# Substitutions in a minibinder against an adhesin head GIN domain protein

The target is an auto-transporter adhesin head GIN domain-containing protein from Alphaproteobacteria, possibly a single domain of it: MLINPLRAVTALAASAAVLAGMSSAETFTASEISFRDITGTVEIKTTSGDEMDISIQQGTTYRQVRLEEKDGVVTVVMDPWKEEEGLDCCDKRITRTFDARATREMTTGEPLDEALFADYPTIEVSMPFQGDVEFIDARIKLAMERLGGALHLDSCFVYGETSDLEEAVVNIIHGSRLVMGNVSAGLEIDVSGDADLRVGDASMVDVDVAGPGDVILGDIDGMLDISIAGSGLVRAARLDGPMTTRIAGSGAVAVKAGTADKLRAFIDGSGAIFFGGAVTQPELKLYGSSEVRVDEINGRLTHHGSGAVYVKGVKVDD

The starting design is a 64-residue minibinder: DERERRRRKRRMFVFFQRLMRRKLQRAYDETDEDDPEARREALQETAEILQDQFEDLLEILARV

Structure prediction before any mutation:
Amino acid sequence: MLINPLRAVTALAASAAVLAGMSSAETFTASEISFRDITGTVEIKTTSGDEMDISIQQGTTYRQVRLEEKDGVVTVVMDPWKEEEGLDCCDKRITRTFDARATREMTTGEPLDEALFADYPTIEVSMPFQGDVEFIDARIKLAMERLGGALHLDSCFVYGETSDLEEAVVNIIHGSRLVMGNVSAGLEIDVSGDADLRVGDASMVDVDVAGPGDVILGDIDGMLDISIAGSGLVRAARLDGPMTTRIAGSGAVAVKAGTADKLRAFIDGSGAIFFGGAVTQPELKLYGSSEVRVDEINGRLTHHGSGAVYVKGVKVDD
Amino acid sequence: DERERRRRKRRMFVFFQRLMRRKLQRAYDETDEDDPEARREALQETAEILQDQFEDLLEILARV
Repeated sequence: MLINPLRAVTALAASAAVLAGMSSAETFTASEISFRDITGTVEIKTTSGDEMDISIQQGTTYRQVRLEEKDGVVTVVMDPWKEEEGLDCCDKRITRTFDARATREMTTGEPLDEALFADYPTIEVSMPFQGDVEFIDARIKLAMERLGGALHLDSCFVYGETSDLEEAVVNIIHGSRLVMGNVSAGLEIDVSGDADLRVGDASMVDVDVAGPGDVILGDIDGMLDISIAGSGLVRAARLDGPMTTRIAGSGAVAVKAGTADKLRAFIDGSGAIFFGGAVTQPELKLYGSSEVRVDEINGRLTHHGSGAVYVKGVKVDD
Repeated sequence: DERERRRRKRRMFVFFQRLMRRKLQRAYDETDEDDPEARREALQETAEILQDQFEDLLEILARV
């Protein structure tokens, strides 16, 4: 008739283990990992070894989270119950709901609502320090340790932080609040939404902002190239090296200190450039109500258009 | 430290090659195949910017 009480307790424990068994762990000899179309929480730690350990708490949104290894690259593939959860993050049916909640929290400065990720996977990775991490079409809460290689982040939404990287490519379409460490070799940023991105010190930096994004950089010892379309803001603590800036709209670039070995600027609109230091042989095409403010000009100033140039707050007629 | 400086310069060069490819691909993908004049203009504008960046990079790489 009935299962004895001790066996019923065992059966309940087995049933609870099956529900909790929506987690898995797997080990590869690999140094690169690529996440495809993930919505979830990702934590990446690095080691001196050559093994990649991946632990997955699957959640309920995906039928499974599959790991596929080829030639030392692990690809993380989502298999959703609902077809629309497998569409890219530009799909308004899915993205609109998530982005509205995330945007409210970013605007108010409140902590990210953990419920946004409740039904999505949590993936923990331990991988070689000399490795690479890629995200394609991601919406993630991210935490990364130091990586002696590259991060390529193609995402609609990112919340979290990384430590130091050798290279970074960050492409964000809708929104972010991301804090990154130093990027020692190359940094490329492309944002087209509500981005709040902070990065430490860097060498070669290329930043494109379309819309109202806010990008803050540390000390740059190398080169800085900035393009802004819209009202975005790019700030750097220091630049020692050449600087090129293009602004269409009302955006601004502010560098607090340094020496620009060369400054080329094109501004169409009401945008502005502030440089708290010396610039060498500036070539400025300034239209509309635009302005460039610097502390010192070394060498020849080339200036075209209706925009204004100021040196230590004093307007310059060339 | 001399070896590390040379390695960093090489990585900057490799990074620029990939940056150039990504920028040109973006210019191609964001223009309409049905408007080839707009596509040509976008690609030319991108290439001119990348040329200026490359010249700056070459001067940095040539430093001792």

The site lies mostly on the target's beta strands. It includes acidic residues (E166, E167, E188, D190, D206, D208, D225), a nonpolar patch around M204, M223 and P242, and the basic R246 and R264.

The binder's first helix sets R7, R11, R18, R22, K23 and R26 against the acidic residues, and M12, F15 and F16 against target M204. Its second helix rests L57 and I60 on the nonpolar patch, with I49 and D52 beside the target's arginines. All structures and effects described here come from computation, not from experiment.

## Step 1: R11->K and L57->K

Substituting R11->K and L57->K gives a large predicted loss. Binder R11 originally forms a salt bridge with target E166, and L57 lies against target M204, but the variant cannot be placed reliably. Lysine preserves the charge at position 11, so the likelier cause is the new charge at 57, where nonpolar surroundings would poorly replace water. The starting design is kept.

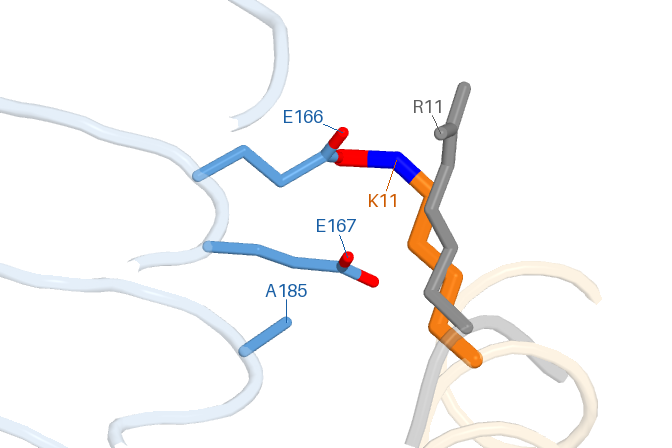
R11->K near target E166, E167 and A185, with the old side chain in gray, the new one in orange and target residues in blue. The close-ups each come from a single predicted structure, whose polar contacts are dashed; the text goes by what most predictions agree on, which may be fewer bonds.

## Step 2: R11->N and F16->V

The pair R11->N and F16->V is disfavored by the calculation. Binder N11 gives up the salt bridge to target E166 and only grazes A185, while V16 loses the contact with target M204. The binder shifts, plausibly because the shorter side chains cannot reach their former partners. Neither substitution is kept.

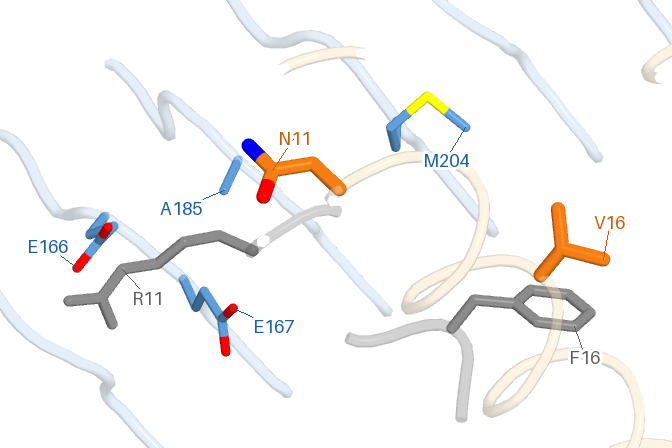
R11->N and F16->V with target E166, E167, A185 and M204.

## Step 3: R26->V and D56->L

With R26->V and D56->L, the predicted effect is strongly negative. Binder R26 pairs with target D190 and D208, whereas valine finds no lasting partner. L56 still touches target P242 but lacks the aspartate's salt bridge to K262 and its contact with M223. Removing complementary charges from both helices may explain the loss and the accompanying shift in pose. The starting design stands.

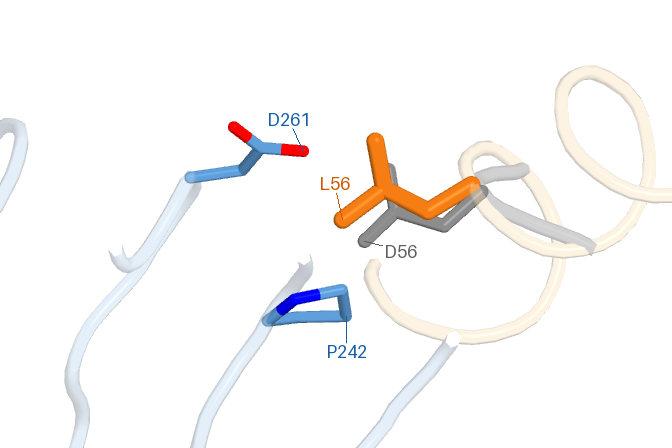
D56->L near target P242 and D261, with the old binder laid onto the new pose.

## Step 4: I49->E and D52->E

Substituting I49->E and D52->E gives a predicted gain. Binder I49 merely rests against target R246, while E49 keeps that contact and adds a salt bridge. E52 still touches target R264 but moves its salt bridge from there to R246. Better charge pairing around R246 is a reasonable explanation, though neither substitution is tested alone. This becomes the best design so far.

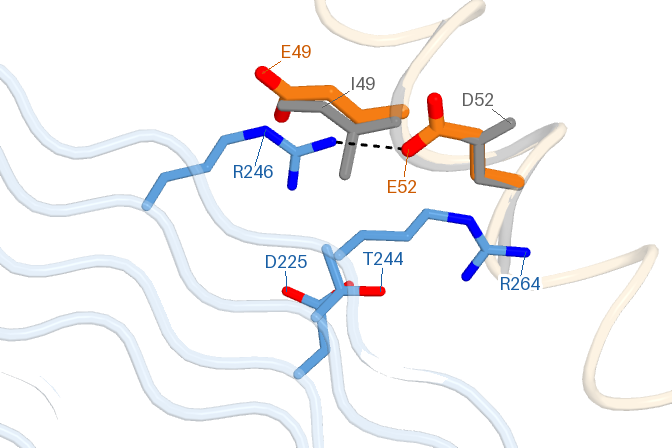
I49->E and D52->E with target D225, T244, R246 and R264.

## Step 5: R8->L and L19->F

The pair R8->L and L19->F is favored by the calculation. Binder position 8 trades a salt bridge with target D221 for nonpolar contact with A185. Where L19 lies against target E188 and D206, F19 covers D206, M223 and D225.

The binder also resettles, bringing F15 to target V205, F16 from M204 to M223, and R18 into a salt bridge with E188. Fuller coverage of nonpolar surface may be the benefit. Both substitutions join E49 and E52 in the best design so far.

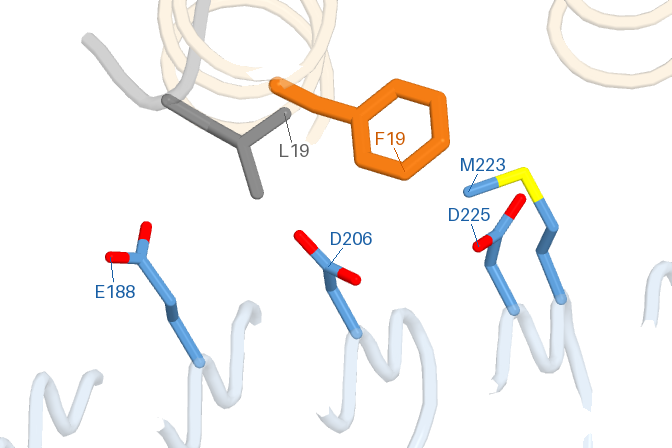
L19->F with target E188, D206, M223 and D225.

## Step 6: F15->H and R18->Q

A large predicted loss follows F15->H and R18->Q. Binder H15 retains the phenylalanine's contacts with target G186, L187 and M204, but not V205. Neutral Q18 loses the salt bridges to target E167 and E188, and R22 and K23 lose some of their own pairings. A more polar ring and less positive charge could both contribute. The pair is dropped.

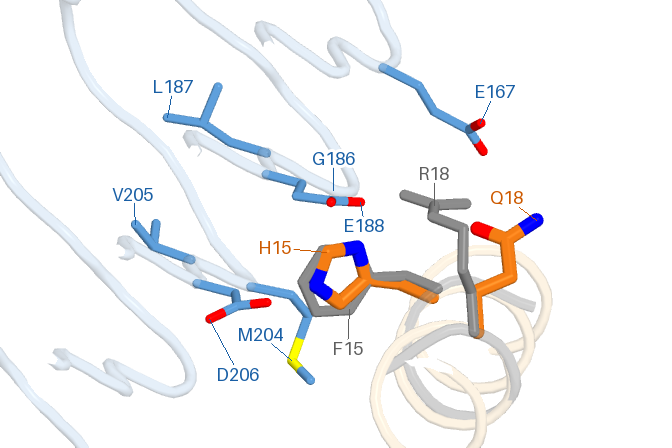
F15->H and R18->Q with target residues including E167, E188, M204 and V205.

## Step 7: D29->E and I60->L

For D29->E and I60->L, the predicted effect is negative. Binder position 29 has no persistent target contact with either side chain. I60 fits against target M204, G222, M223 and P242, while L60 reaches only M204 and G222. Leucine has the same size but branches farther from the backbone, which suggests that shape matters here. Neither is carried forward.

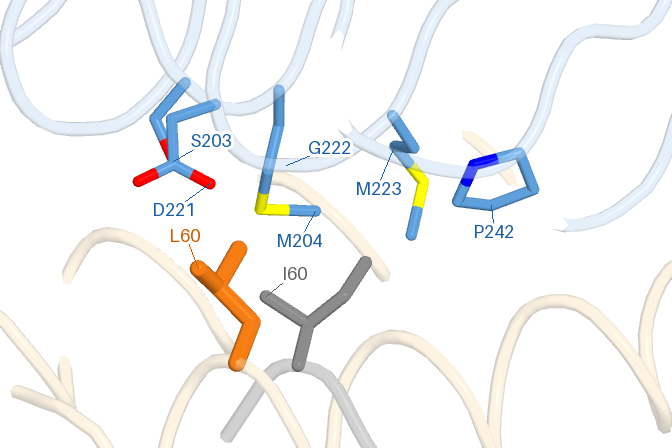
I60->L with target residues including M204, G222, M223 and P242.

## Step 8: F15->E and E49->L

The calculation strongly disfavors F15->E with E49->L. No dependable pose emerges, so only the old contacts can guide an explanation. Glutamate would put a negative charge where binder F15 covers target L187, M204 and V205, close to acidic residues. Leucine at 49 also cannot form the salt bridge to target R246. The variant is set aside.

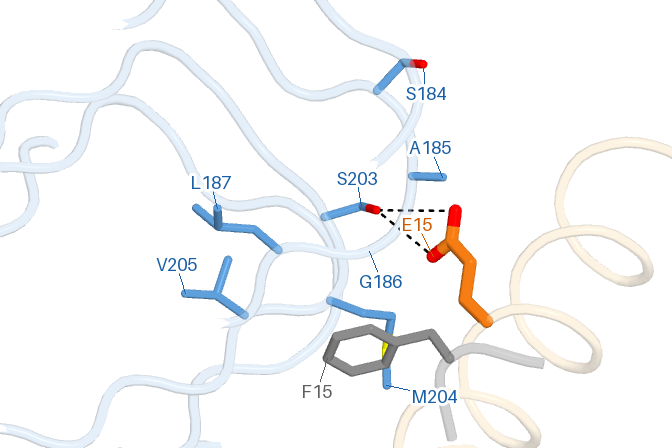
F15->E with target residues including G186, L187, M204 and V205.

## Step 9: F15->M and F16->P

Together, F15->M and F16->P bring a large predicted loss. The binder's placement becomes uncertain once the rings lying on target M204 and M223 are gone. Proline lacks the backbone hydrogen bond donor that a helix uses, so it may distort the first helix. That leaves open whether methionine alone is tolerated at 15. Neither is kept.

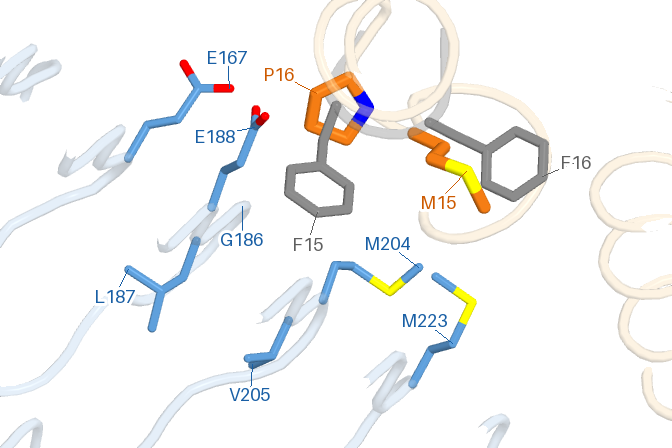
F15->M and F16->P with target residues including L187, M204, V205 and M223.

## Step 10: F16->Q and R18->M

The predicted effect of F16->Q and R18->M is strongly negative. Again there is no trustworthy pose to inspect. Binder F16 offers a nonpolar ring to target M223, and R18 offers a positive charge to target E167 and E188. Polar glutamine and uncharged methionine presumably undo those matches. The best design so far is unchanged.

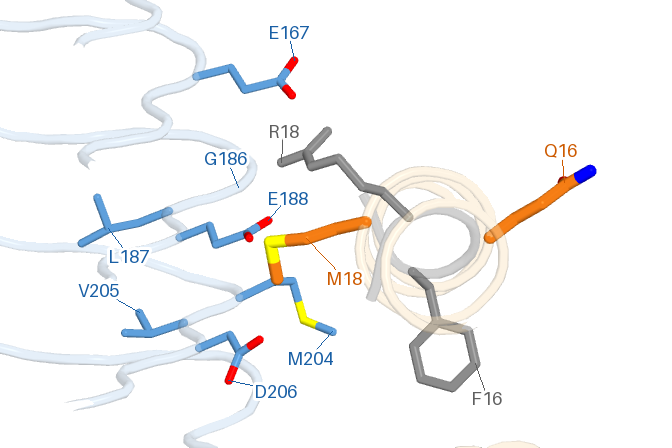
F16->Q and R18->M with target residues including E167, E188, M204 and D206.

## Step 11: R22->E and I60->A

Combining R22->E with I60->A is heavily disfavored by the calculation. Binder R22 forms salt bridges with target E188, D190, D206 and D208, whereas E22 places a like charge near E188 and D206. A60 only brushes target M204, leaving most of the isoleucine's footprint uncovered. Repulsion and lost packing probably both contribute, and the pair is dropped.

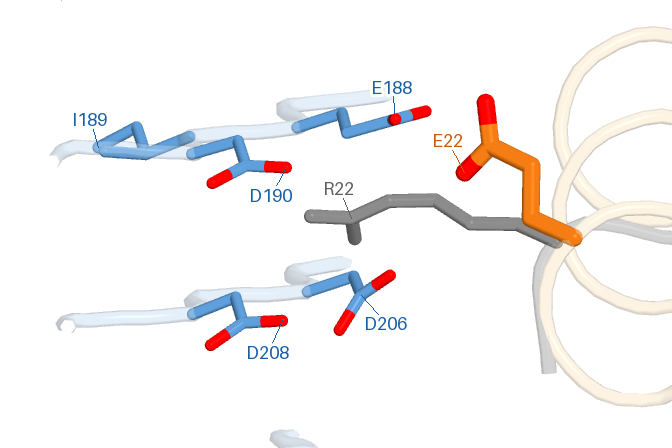
R22->E with target E188, I189, D190, D206 and D208.

## Step 12: E49->I and E52->D

With E49->I and E52->D, the predicted effect is about neutral. Binder I49 touches target R264 in place of the glutamate's salt bridge to R246, and D52 pairs with R264 as E52 now does. This reverses step 4 at no evident cost, so that gain may depend on the pose before step 5. The best design so far keeps E49 and E52.

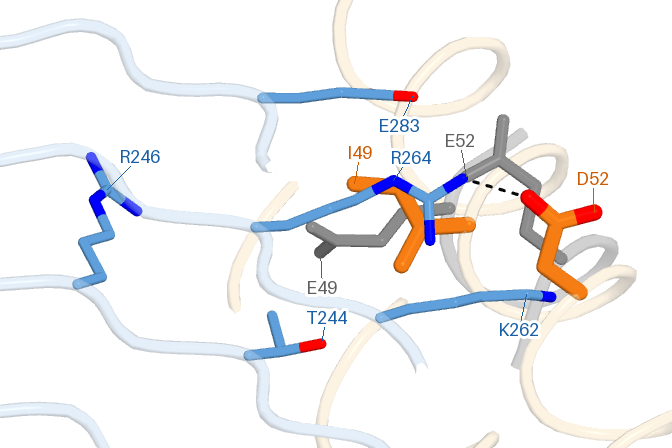
E49->I and E52->D with target residues including R246, R264 and E283.

## Step 13: R18->Y and I60->Q

Introducing R18->Y and I60->Q produces a large predicted loss. The calculation cannot settle on a bound arrangement. Tyrosine lacks the charge that binder R18 presents to target E167 and E188, and Q60 would bring a polar amide to the patch around target M204 and M223. Either mismatch could be responsible, and neither substitution is retained.

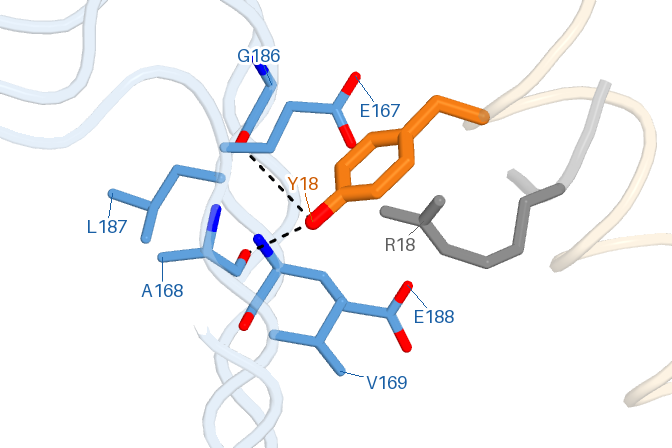
R18->Y with target residues including E167, V169 and E188.

## Step 14: L8->R and I60->L

The calculation disfavors L8->R with I60->L. Binder R8 still touches target A185 and adds S184, while L60 again misses target M223 and P242. The resemblance to step 7 points toward leucine at 60 as a cost, although it is never tested alone. L8 and I60 stay.

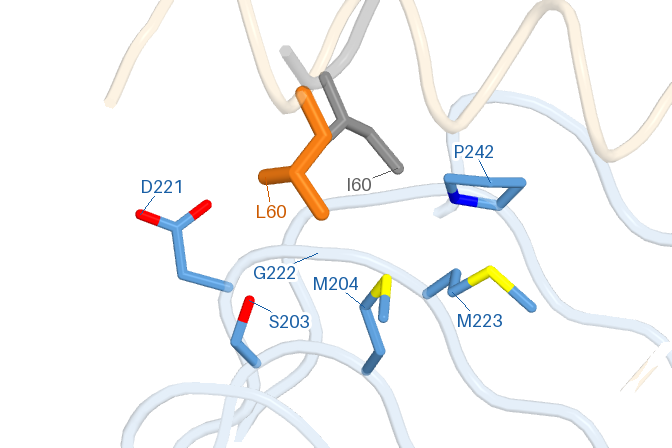
I60->L beside target residues including M204, G222, M223 and P242.

## Step 15: E49->Q and Q53->N

Substituting E49->Q and Q53->N leaves the prediction essentially unchanged. Binder Q49 loses the salt bridge to target R246 and leans on R264. N53 gives up the glutamine's hydrogen bonds to target D225 and T244 and just grazes M223. The contacts do not readily explain why this costs so little. E49 and Q53 are retained.

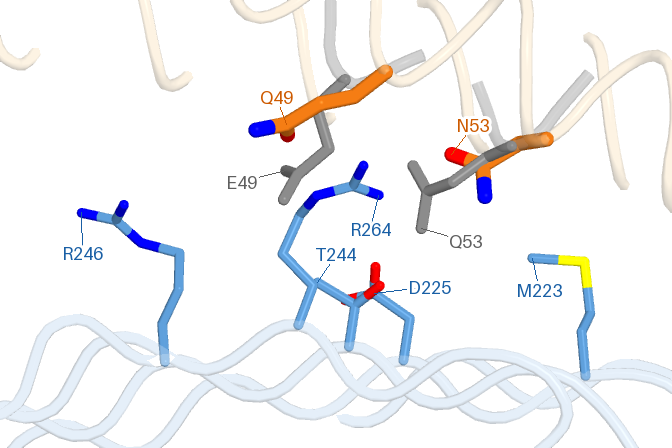
E49->Q and Q53->N with target M223, D225, T244, R246 and R264.

## The best design overall

The best design carries R8->L, L19->F, I49->E and D52->E: DERERRRLKRRMFVFFQRFMRRKLQRAYDETDEDDPEARREALQETAEELQEQFEDLLEILARV

It shows a large predicted gain over the start, and its interface is modelled with confidence.

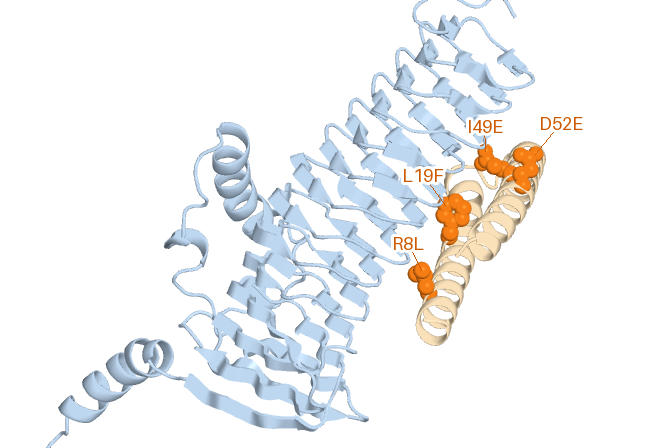
The whole final complex, with the target in pale blue, the binder in pale orange and the side chains that differ from the start as orange spheres.

## What this target wants from a binder

Because the substitutions come in pairs, preferences at single positions are inferences. The predictions favor a nonpolar core over target M204 and M223, with phenylalanines at binder positions 15, 16 and 19 and isoleucine at 60, accompanied by leucines at 8 and 57. Alongside it they favor positive charge, particularly binder R18, R22 and R26 facing target E167, E188, D190, D206 and D208.

On the second helix, acidic residues at 52 and 56 complement the target's basic edge, while positions 49 and 53 appear more tolerant. The predictions argue against polar, charged or smaller side chains in the core, leucine at 60, proline within the first helix, and neutralizing or reversing the charges that face the target's acidic strands.